Engineer: The target is YhbY, a bacterial RNA-binding protein involved in ribosome assembly. Its sequence is: MITTKQRSQLKALANTLKPTVIIGKGDLTDNIINEIEVGLYNHEIVKVSALKSCESSARDMCDDVCRVLGCDPVIVVGNRFVVYKPTDKKDFEHLL

The starting binder is an antibody Fv: VH: QVQLQQSGPELVKPGASVKISCKASGYTFYDFASSWVKQRPGEGPEWIGRIFPVIDLTSSTGKFKDKATLTADKSSNTAYIHLSSLTSEDSAVYFCARAGPNFFPDYWGQGTTLTVSS VL: DIQMTQSPASLSASVGEAVTITCRLSENTNGRLAWYQQKQGKSPQLLVYRASTLAEGVPSRFSGSGSGTQFSLKINSLQPEDFGTYYCQHLYNVIVTFGGGTKLEIK

Backbone model:
């Protein structure tokens, strides 16, 4: 679990990110979980946008993603959320 | 220590159904996906699908979509595979395995031999 | 669909020798490849994941390498317990696929 200070640092970065994963009807799927995992492995941080067709809230889906992937929530705002996980990708310059 | 204990061997007739169990211990079952794998004699493993118990989300290959149903009971830390409309093609050893955030099956059950015989 | 070719299909070697097994893919999996050992009558055991990360408890004589479409498992200084069948496994989209296997036999 990241500290409050680390989360604040990541929030600043998160504000500059564009969503790279879009969740639609059907909420979280195996394909969506896989997309987020790949993004975390390659970049350590992923911004996700949930379309209005989702039944679950962005907060609920963020919590589920963090449980499934073992990542940390950075921020949930409106229909978007950002998650963080350090990568073991070789030669990666870590965000924290 | 991580352990996956599967139910015992099954001998069934064509057209029947069977449910194989996989009881997990030594880890937080709810936090990990469980995979199922089929292996016929002399063949390599064939992945059937996985379930994420925390959100009750399943996926499987198209080959198994109408053959296998994956479920989990979080209160008993047990994953299940239900195989329907059995034929001799379904005779195999069936393994469960843990697959976490990295999605690679890492710890495996001992296997359950299914024999479909007239 | 990704086509996967594991070679050789079988291999004979003596204790103390080094061997290399290869796995070739038709498309890049971005390093999402694993290696398993399976002894007769037993379940597969994970050796390497993400191409080169050694699983916990696996001896350092095992190593994985490769990227893009070609991957290798190397076993240095073979031990009697290393004989068995080896499988590569890739993850493409959500689908897990195993290679055809390499049977490693004592010479």
């Amino acid at each position: 679990m990241i500290t409050t200070k680390q989360r604040s640092q990541l929030k600043a970065l998160a504000n500059t990110l564009k969503p790279t994963v879009i969740i639609g009807k059907g909420d979280l799927t195996d394909n969506i979980i896989n997309e987020i995992e790949v993004g975390l492995y390659n970049h350590e941080i992923v911004k996700v946008s949930a379309l209005k067709s989702c039944e679950s809230s962005a907060r609920d889906m963020c919590d589920d993603v963090c449980r499934v992937l073992g990542c940390d929530p950075v921020i949930v705002v409106g229909n978007r959320f950002v998650v963080y996980k350090p990568t073991d990708k070789k030669d990666f310059e870590h965000l924290l | 220590q991580v352990q996956l204990q599967q139910s015992g061997p099954e001998l069934v007739k064509p057209g029947a159904s069977v449910k194989i169990s996989c009881k997990a211990s030594g880890y937080t079952f709810y936090d990990f996906a469980s995979s199922w794998v089929k292996q016929r004699p002399g063949e390599g493993p064939e992945w059937i699908g996985r379930i994420f118990p925390v959100i009750d989300l399943t996926s499987s290959t198209g080959k198994f979509k109408d053959k296998a149903t994956l479920t989990a009971d979080k209160s008993s830390n047990t994953a299940y595979i239900h195989l329907s409309s059995l034929t001799s093609e379904d005779s195999a050893v069936y393994f469960c395995a843990r697959a976490g955030p990295n999605f690679f099956p890492d710890y495996w059950g001992q296997g359950t031999t299914l024999t479909v015989s007239s | 669909d990704i086509q996967m070719t594991q070679s050789p299909a079988s291999l004979s070697a003596s204790v103390g020798e080094a061997v290399t097994i290869t796995c070739r893919l038709s498309e890049n999996t971005n390093g999402r490849l694993a290696w398993y050992q399976q002894k007769q009558g037993k379940s597969p055991q994970l050796l390497v994941y993400r191409a080169s990360t050694l699983a916990e408890g696996v001896p350092s004589r095992f190593s994985g390498s490769g990227s893009g479409t070609q991957f290798s498992l190397k076993i240095n200084s073979l031990q009697p317990e290393d004989f068995g069948t080896y499988y590569c496994q890739h993850l493409y989209n959500v689908i897990v696929t195993f290679g055809g296997g390499t049977k490693l036999e004592i010479k």

Where does it sit?

Analyst: On a largely helical patch spanning Leu28 to Tyr41 and Asp64 to Gly70, with a further loop alongside. H: and L: mark the antibody's heavy and light chains, each numbered sequentially, and unprefixed residues are the target's. Every structure and outcome here is a computed prediction, with no binding measured.

Engineer: What does H:Pro101→His do in CDR-H3?

Analyst: It is predicted to boost binding greatly, and becomes the running best. Proline touches only Leu69. Histidine lies against Val68, Leu69 and Gly70 and hydrogen-bonds to the Val68 backbone, which proline's side chain cannot do.

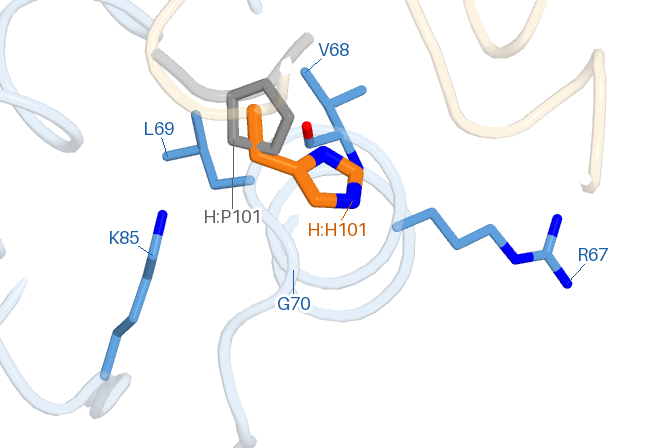
H:Pro101→His near Val68, Leu69 and Gly70, with the old side chain gray, the new one orange and target residues blue. The close-ups each come from a single predicted structure, whose polar contacts are dashed; the discussion ignores those that don't recur across predictions.

Engineer: And H:Tyr30→Ile + H:Asn102→Gln?

Analyst: That ranks worse and is dropped. H:Gln102 hydrogen-bonds to Glu37, which asparagine only grazes, while H:Ile30 loses tyrosine's faint touch on Arg67. The likelier cost is next door, where H:His101 loses its hold on Val68 and Leu69.

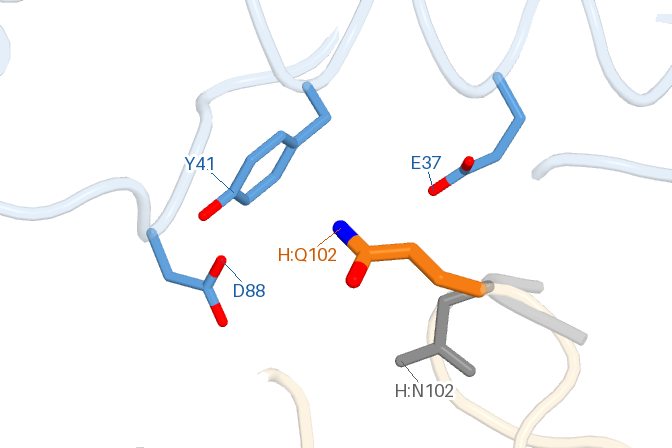
H:Asn102→Gln with Glu37, Tyr41 and Asp88.

Engineer: What about H:Phe103→Ser + L:Val94→Tyr?

Analyst: It scores far below the running best, with no reliable placement on the target, so neither is kept. H:Phe103 covers Ile33, Asn34, Glu37 and Leu69, and L:Val94 nestles against Asp30, Asn31 and Asn34. Serine may leave a hollow, or tyrosine may crowd its spot.

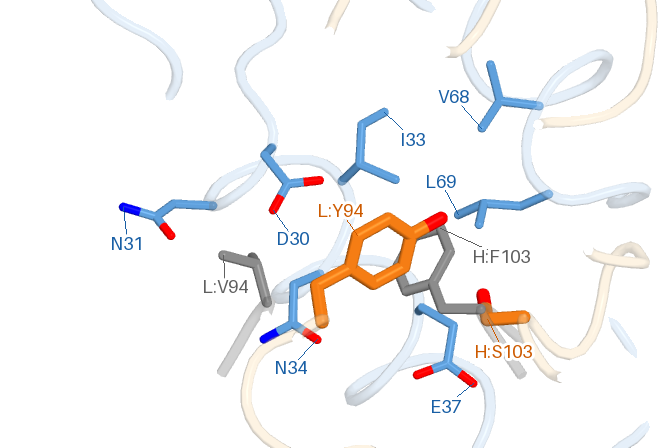
L:Val94→Tyr + H:Phe103→Ser amid Asp30, Asn31, Ile33, Asn34, Glu37 and Leu69.

Engineer: How does H:Phe103→Leu + L:Ser52→Asp + L:Val94→Ser fare?

Analyst: It comes out ahead in the prediction, and all three carry forward. H:Leu103 keeps phenylalanine's partners, so a ring seems unnecessary there. L:Asp52 newly reaches Lys90, and L:Ser94 offers hydrogen bonds to polar Asp30 and Asn31. H:Phe52 also picks up Ile33. The credit can't be divided.

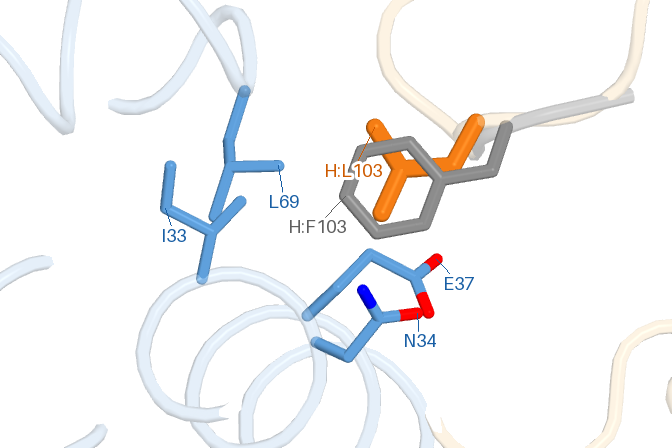
H:Phe103→Leu with Ile33, Asn34, Glu37 and Leu69.

Engineer: Then H:Phe52→Asp + L:Arg32→Gly?

Analyst: Predicted binding diminishes sharply, the pose becomes uncertain, and both are discarded. Aspartate would put a negative charge near Asp30 and remove the ring covering Ile33 and Val68. Glycine cannot supply arginine's salt bridge to Glu37 or hydrogen bond to Asn34. Either might be responsible.

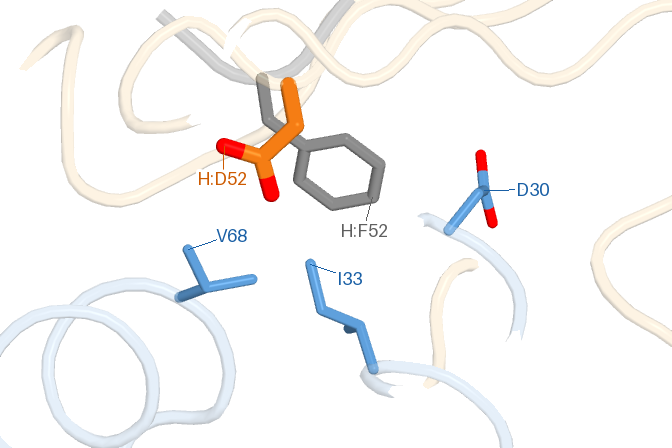
H:Phe52→Asp with Asp30, Ile33 and Val68, the variant overlaid on the earlier design's pose.

Engineer: What happens with H:Val54→Asp + H:His101→Leu?

Analyst: The variant ranks far worse and finds no dependable pose, so the running best stands. H:Val54 rests on Arg67, which might seem to welcome aspartate, but Asp64 is also nearby. Leucine, meanwhile, cannot make histidine's hydrogen bonds to the Val68 and Gly70 backbone.

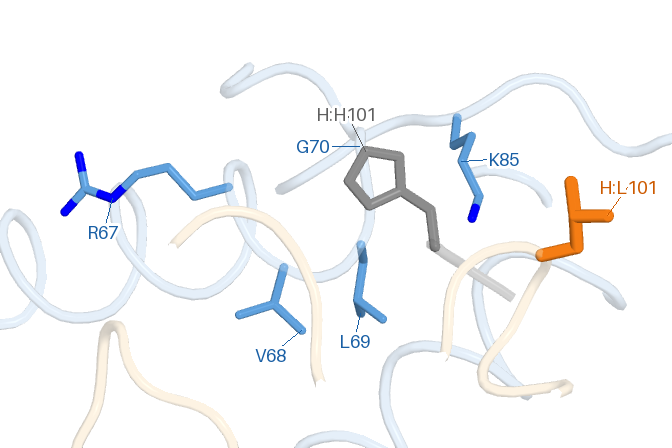
H:His101→Leu with Arg67 through Gly70 and Lys85, the variant superimposed on the earlier design's pose.

Engineer: And H:His101→Leu alone?

Analyst: It too scores far below the running best and is dropped. Like proline, leucine touches only Leu69, suggesting that nonpolar bulk cannot replace those hydrogen bonds. This mutation could account for the previous drop by itself, leaving the effect of H:Asp54 unknown.

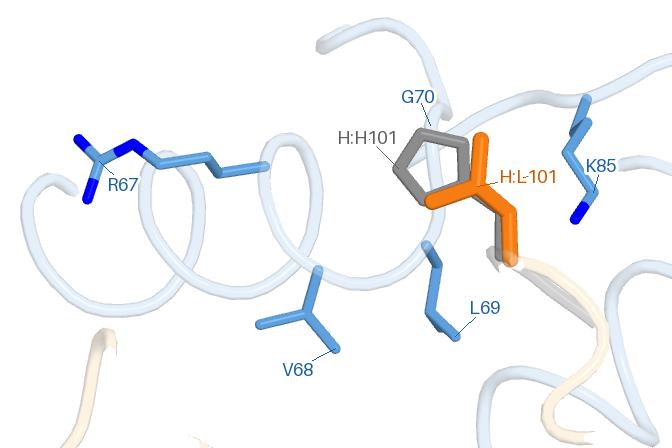
H:His101→Leu with Arg67 through Gly70 and Lys85.

Engineer: What about H:Phe52→Tyr + H:Val54→Leu in CDR-H2?

Analyst: The pair is predicted to boost binding and joins the running best. Tyrosine keeps the ring's contacts and adds a hydrogen bond to Asp30, while the longer leucine reaches Asp64 as well as Arg67. Either gain may outweigh the lost contacts of H:Tyr30 with Arg67 and H:Leu57 with Asp30.

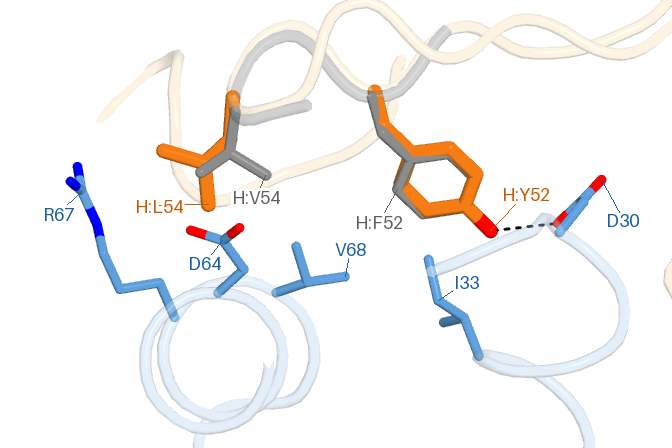
H:Phe52→Tyr + H:Val54→Leu with Asp30, Ile33, Asp64, Arg67 and Val68.

Engineer: And H:Tyr52→Val + L:Ser94→Thr?

Analyst: That comes out far behind in the prediction and isn't kept. The antibody shifts position. H:Val52 holds nothing steadily, and L:Thr94 merely brushes Val68, without serine's bonds to Asp30 and Asn31. Losing the ring plausibly loosens the fit, though threonine's extra methyl may contribute.

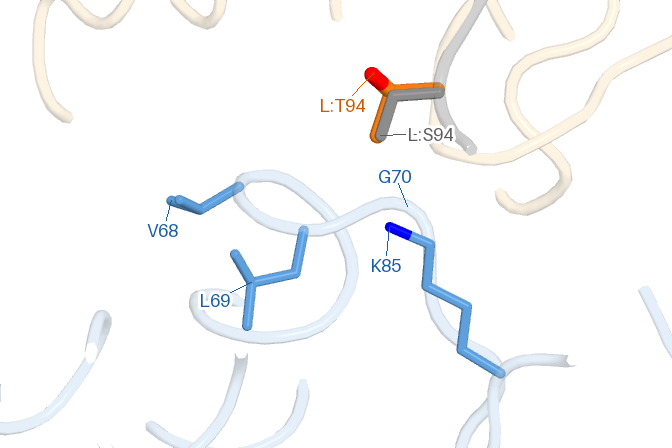
L:Ser94→Thr with Val68, Leu69, Gly70 and Lys85, the old binder overlaid on the new pose.

Engineer: What does H:Asp31→Leu do in CDR-H1?

Analyst: It diminishes predicted binding, so aspartate stays. Leucine still touches Arg67 but cannot form the salt bridge, which suggests the charge matters. H:Leu54 also loses Asp64, and H:His101 no longer rests against Val68.

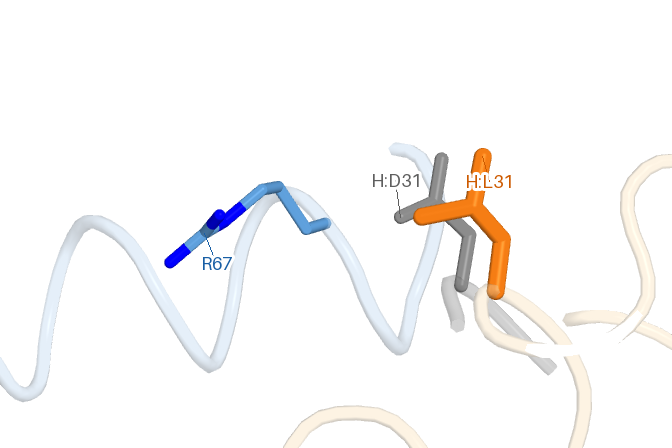
H:Asp31→Leu beside Arg67.

Engineer: How about H:Asp31→Met + H:Leu103→Ile?

Analyst: It ranks far worse, and both are set aside. Methionine also forfeits the Arg67 salt bridge, and isoleucine, branching closer to the backbone, misses Leu69. CDR-H2 loses contacts with Asp64 and Leu28 too. The steeper fall hints that shape matters at H:103, though the mutations aren't separated.

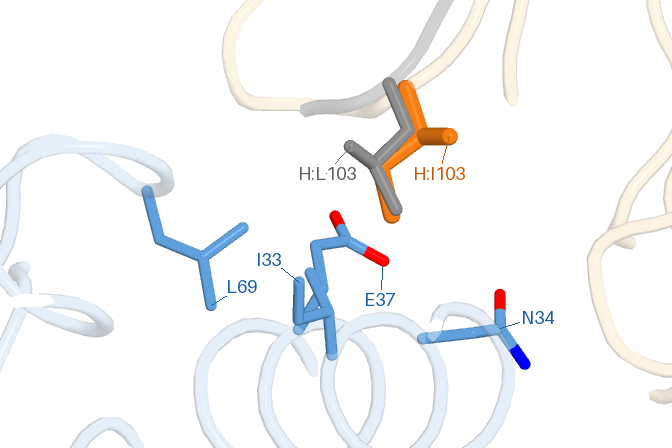
H:Leu103→Ile with Ile33, Asn34, Glu37 and Leu69.

Engineer: And H:Leu103→Tyr + L:Arg32→Tyr + L:Asn93→Met?

Analyst: This scores far below the running best, with no trustworthy pose, and is discarded. L:Tyr32 lacks the charge to pair with Glu37. Phenylalanine fits at H:103, so any trouble from tyrosine there may involve its hydroxyl. L:Asn93 only skims Asn31 and Asn34. No single cause can be identified.

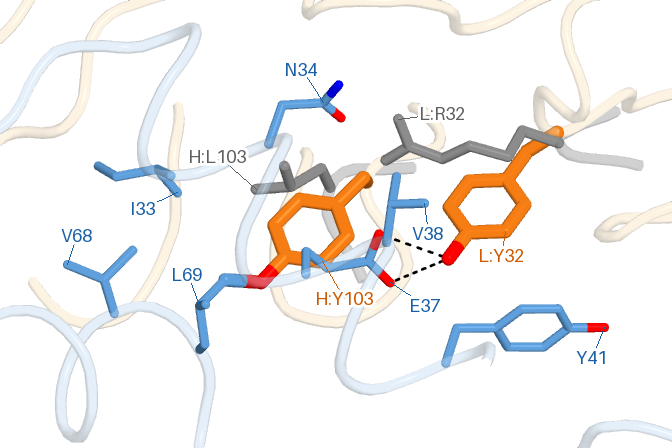
H:Leu103→Tyr + L:Arg32→Tyr with Ile33, Asn34, Glu37, Val38, Tyr41 and Leu69.

Engineer: What about H:Tyr30→Ala + L:Leu91→Gln?

Analyst: The variant ranks better and becomes the running best. Its direct contacts don't explain why: H:30 grazes Arg67 before and after, and L:91 makes no steady contact either way. The effect may be indirect, since L:Asn93 settles against Asn34 and L:Ser94 gains hydrogen bonds to Asp30 and Asn31.

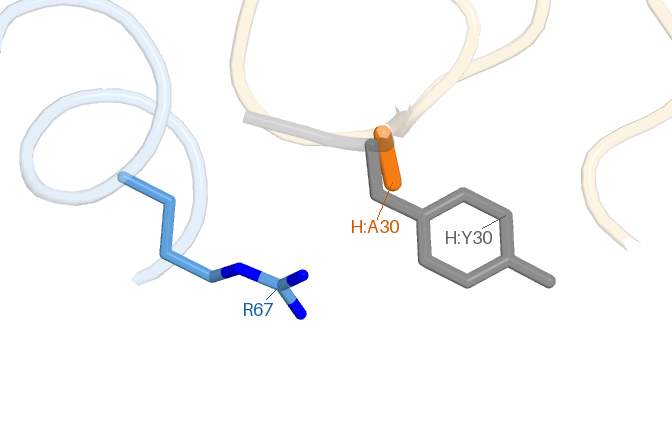
H:Tyr30→Ala near Arg67.

Engineer: And L:Asp52→Asn in CDR-L2?

Analyst: It scores about level, and aspartate is retained. Asparagine still touches Lys90 and adds a backbone hydrogen bond to it, while L:Asn93 loses Asn34. A negative charge seems dispensable here.

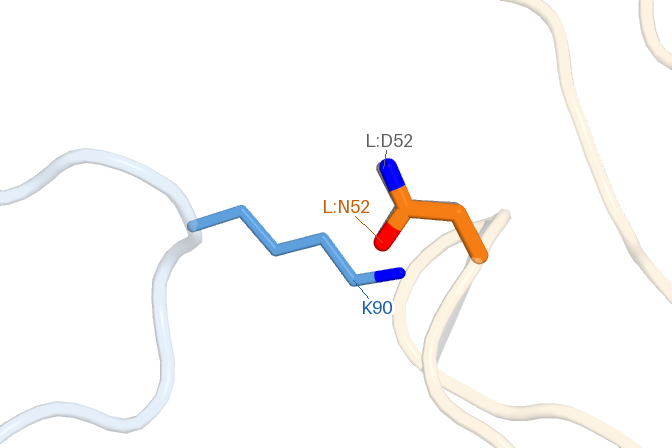
L:Asp52→Asn beside Lys90.

Engineer: What happens with H:Asp31→Val + L:Asn93→Ser?

Analyst: It comes out behind in the prediction and is dropped. Valine gives up the salt bridge and just brushes Arg67 and Val68. L:Ser93 hydrogen-bonds to Asn31 but leaves Asn34, and L:Ser94 loses its bond to Asp30. The result fits the other H:Asp31 replacements, though serine may share the blame.

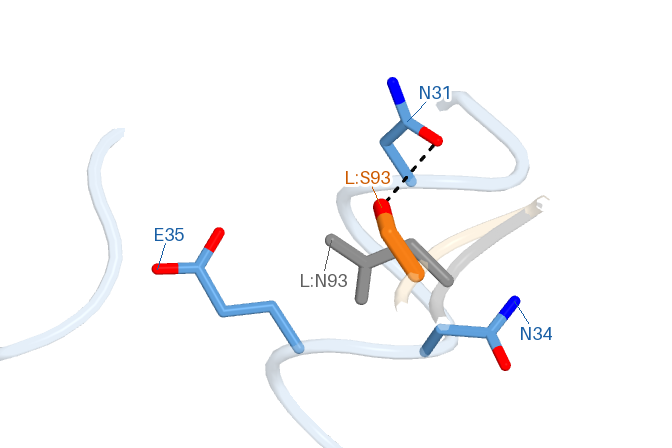
L:Asn93→Ser with Asn31, Asn34 and Glu35.

Engineer: Which design is best overall?

Analyst: The one carrying H:Tyr30→Ala + H:Phe52→Tyr + H:Val54→Leu + H:Pro101→His + H:Phe103→Leu + L:Ser52→Asp + L:Leu91→Gln + L:Val94→Ser. It ranks far better than the start, with a confidently predicted interface: VH: QVQLQQSGPELVKPGASVKISCKASGYTFADFASSWVKQRPGEGPEWIGRIYPLIDLTSSTGKFKDKATLTADKSSNTAYIHLSSLTSEDSAVYFCARAGHNLFPDYWGQGTTLTVSS VL: DIQMTQSPASLSASVGEAVTITCRLSENTNGRLAWYQQKQGKSPQLLVYRADTLAEGVPSRFSGSGSGTQFSLKINSLQPEDFGTYYCQHQYNSIVTFGGGTKLEIK

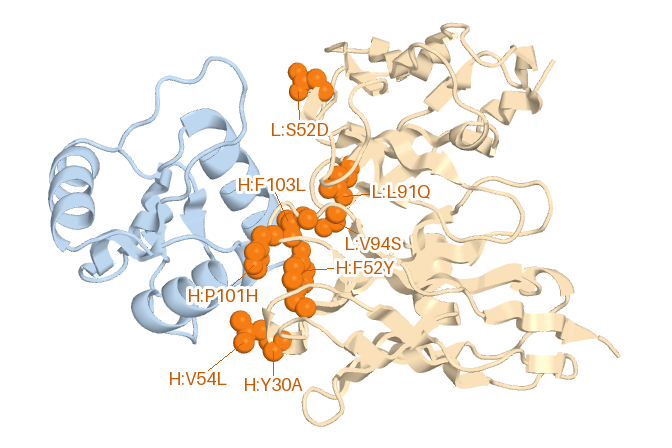
The final complex, with the target pale blue, the binder pale orange and side chains that differ from the start as orange spheres.

Engineer: So what does this target want from a binder?

Analyst: The predictions most clearly favor histidine at H:101, hydrogen-bonding to the backbone around Val68, and aspartate at H:31, pairing with Arg67. The target's acids are met by arginines: H:Arg50 at Asp30, and L:Arg32 and L:Arg50 at Glu37. Evidence from combined mutations favors a ring at H:52, leucine at H:54, leucine or phenylalanine at H:103 to span Ile33 and Leu69, and serine at L:94 for Asp30 and Asn31. L:52 accepts aspartate or asparagine.

The predictions argue against swapping H:His101 or H:Asp31 for nonpolar side chains. Less certainly, they disfavor shrinking H:52, removing the charge at L:32, or putting serine, isoleucine or tyrosine at H:103.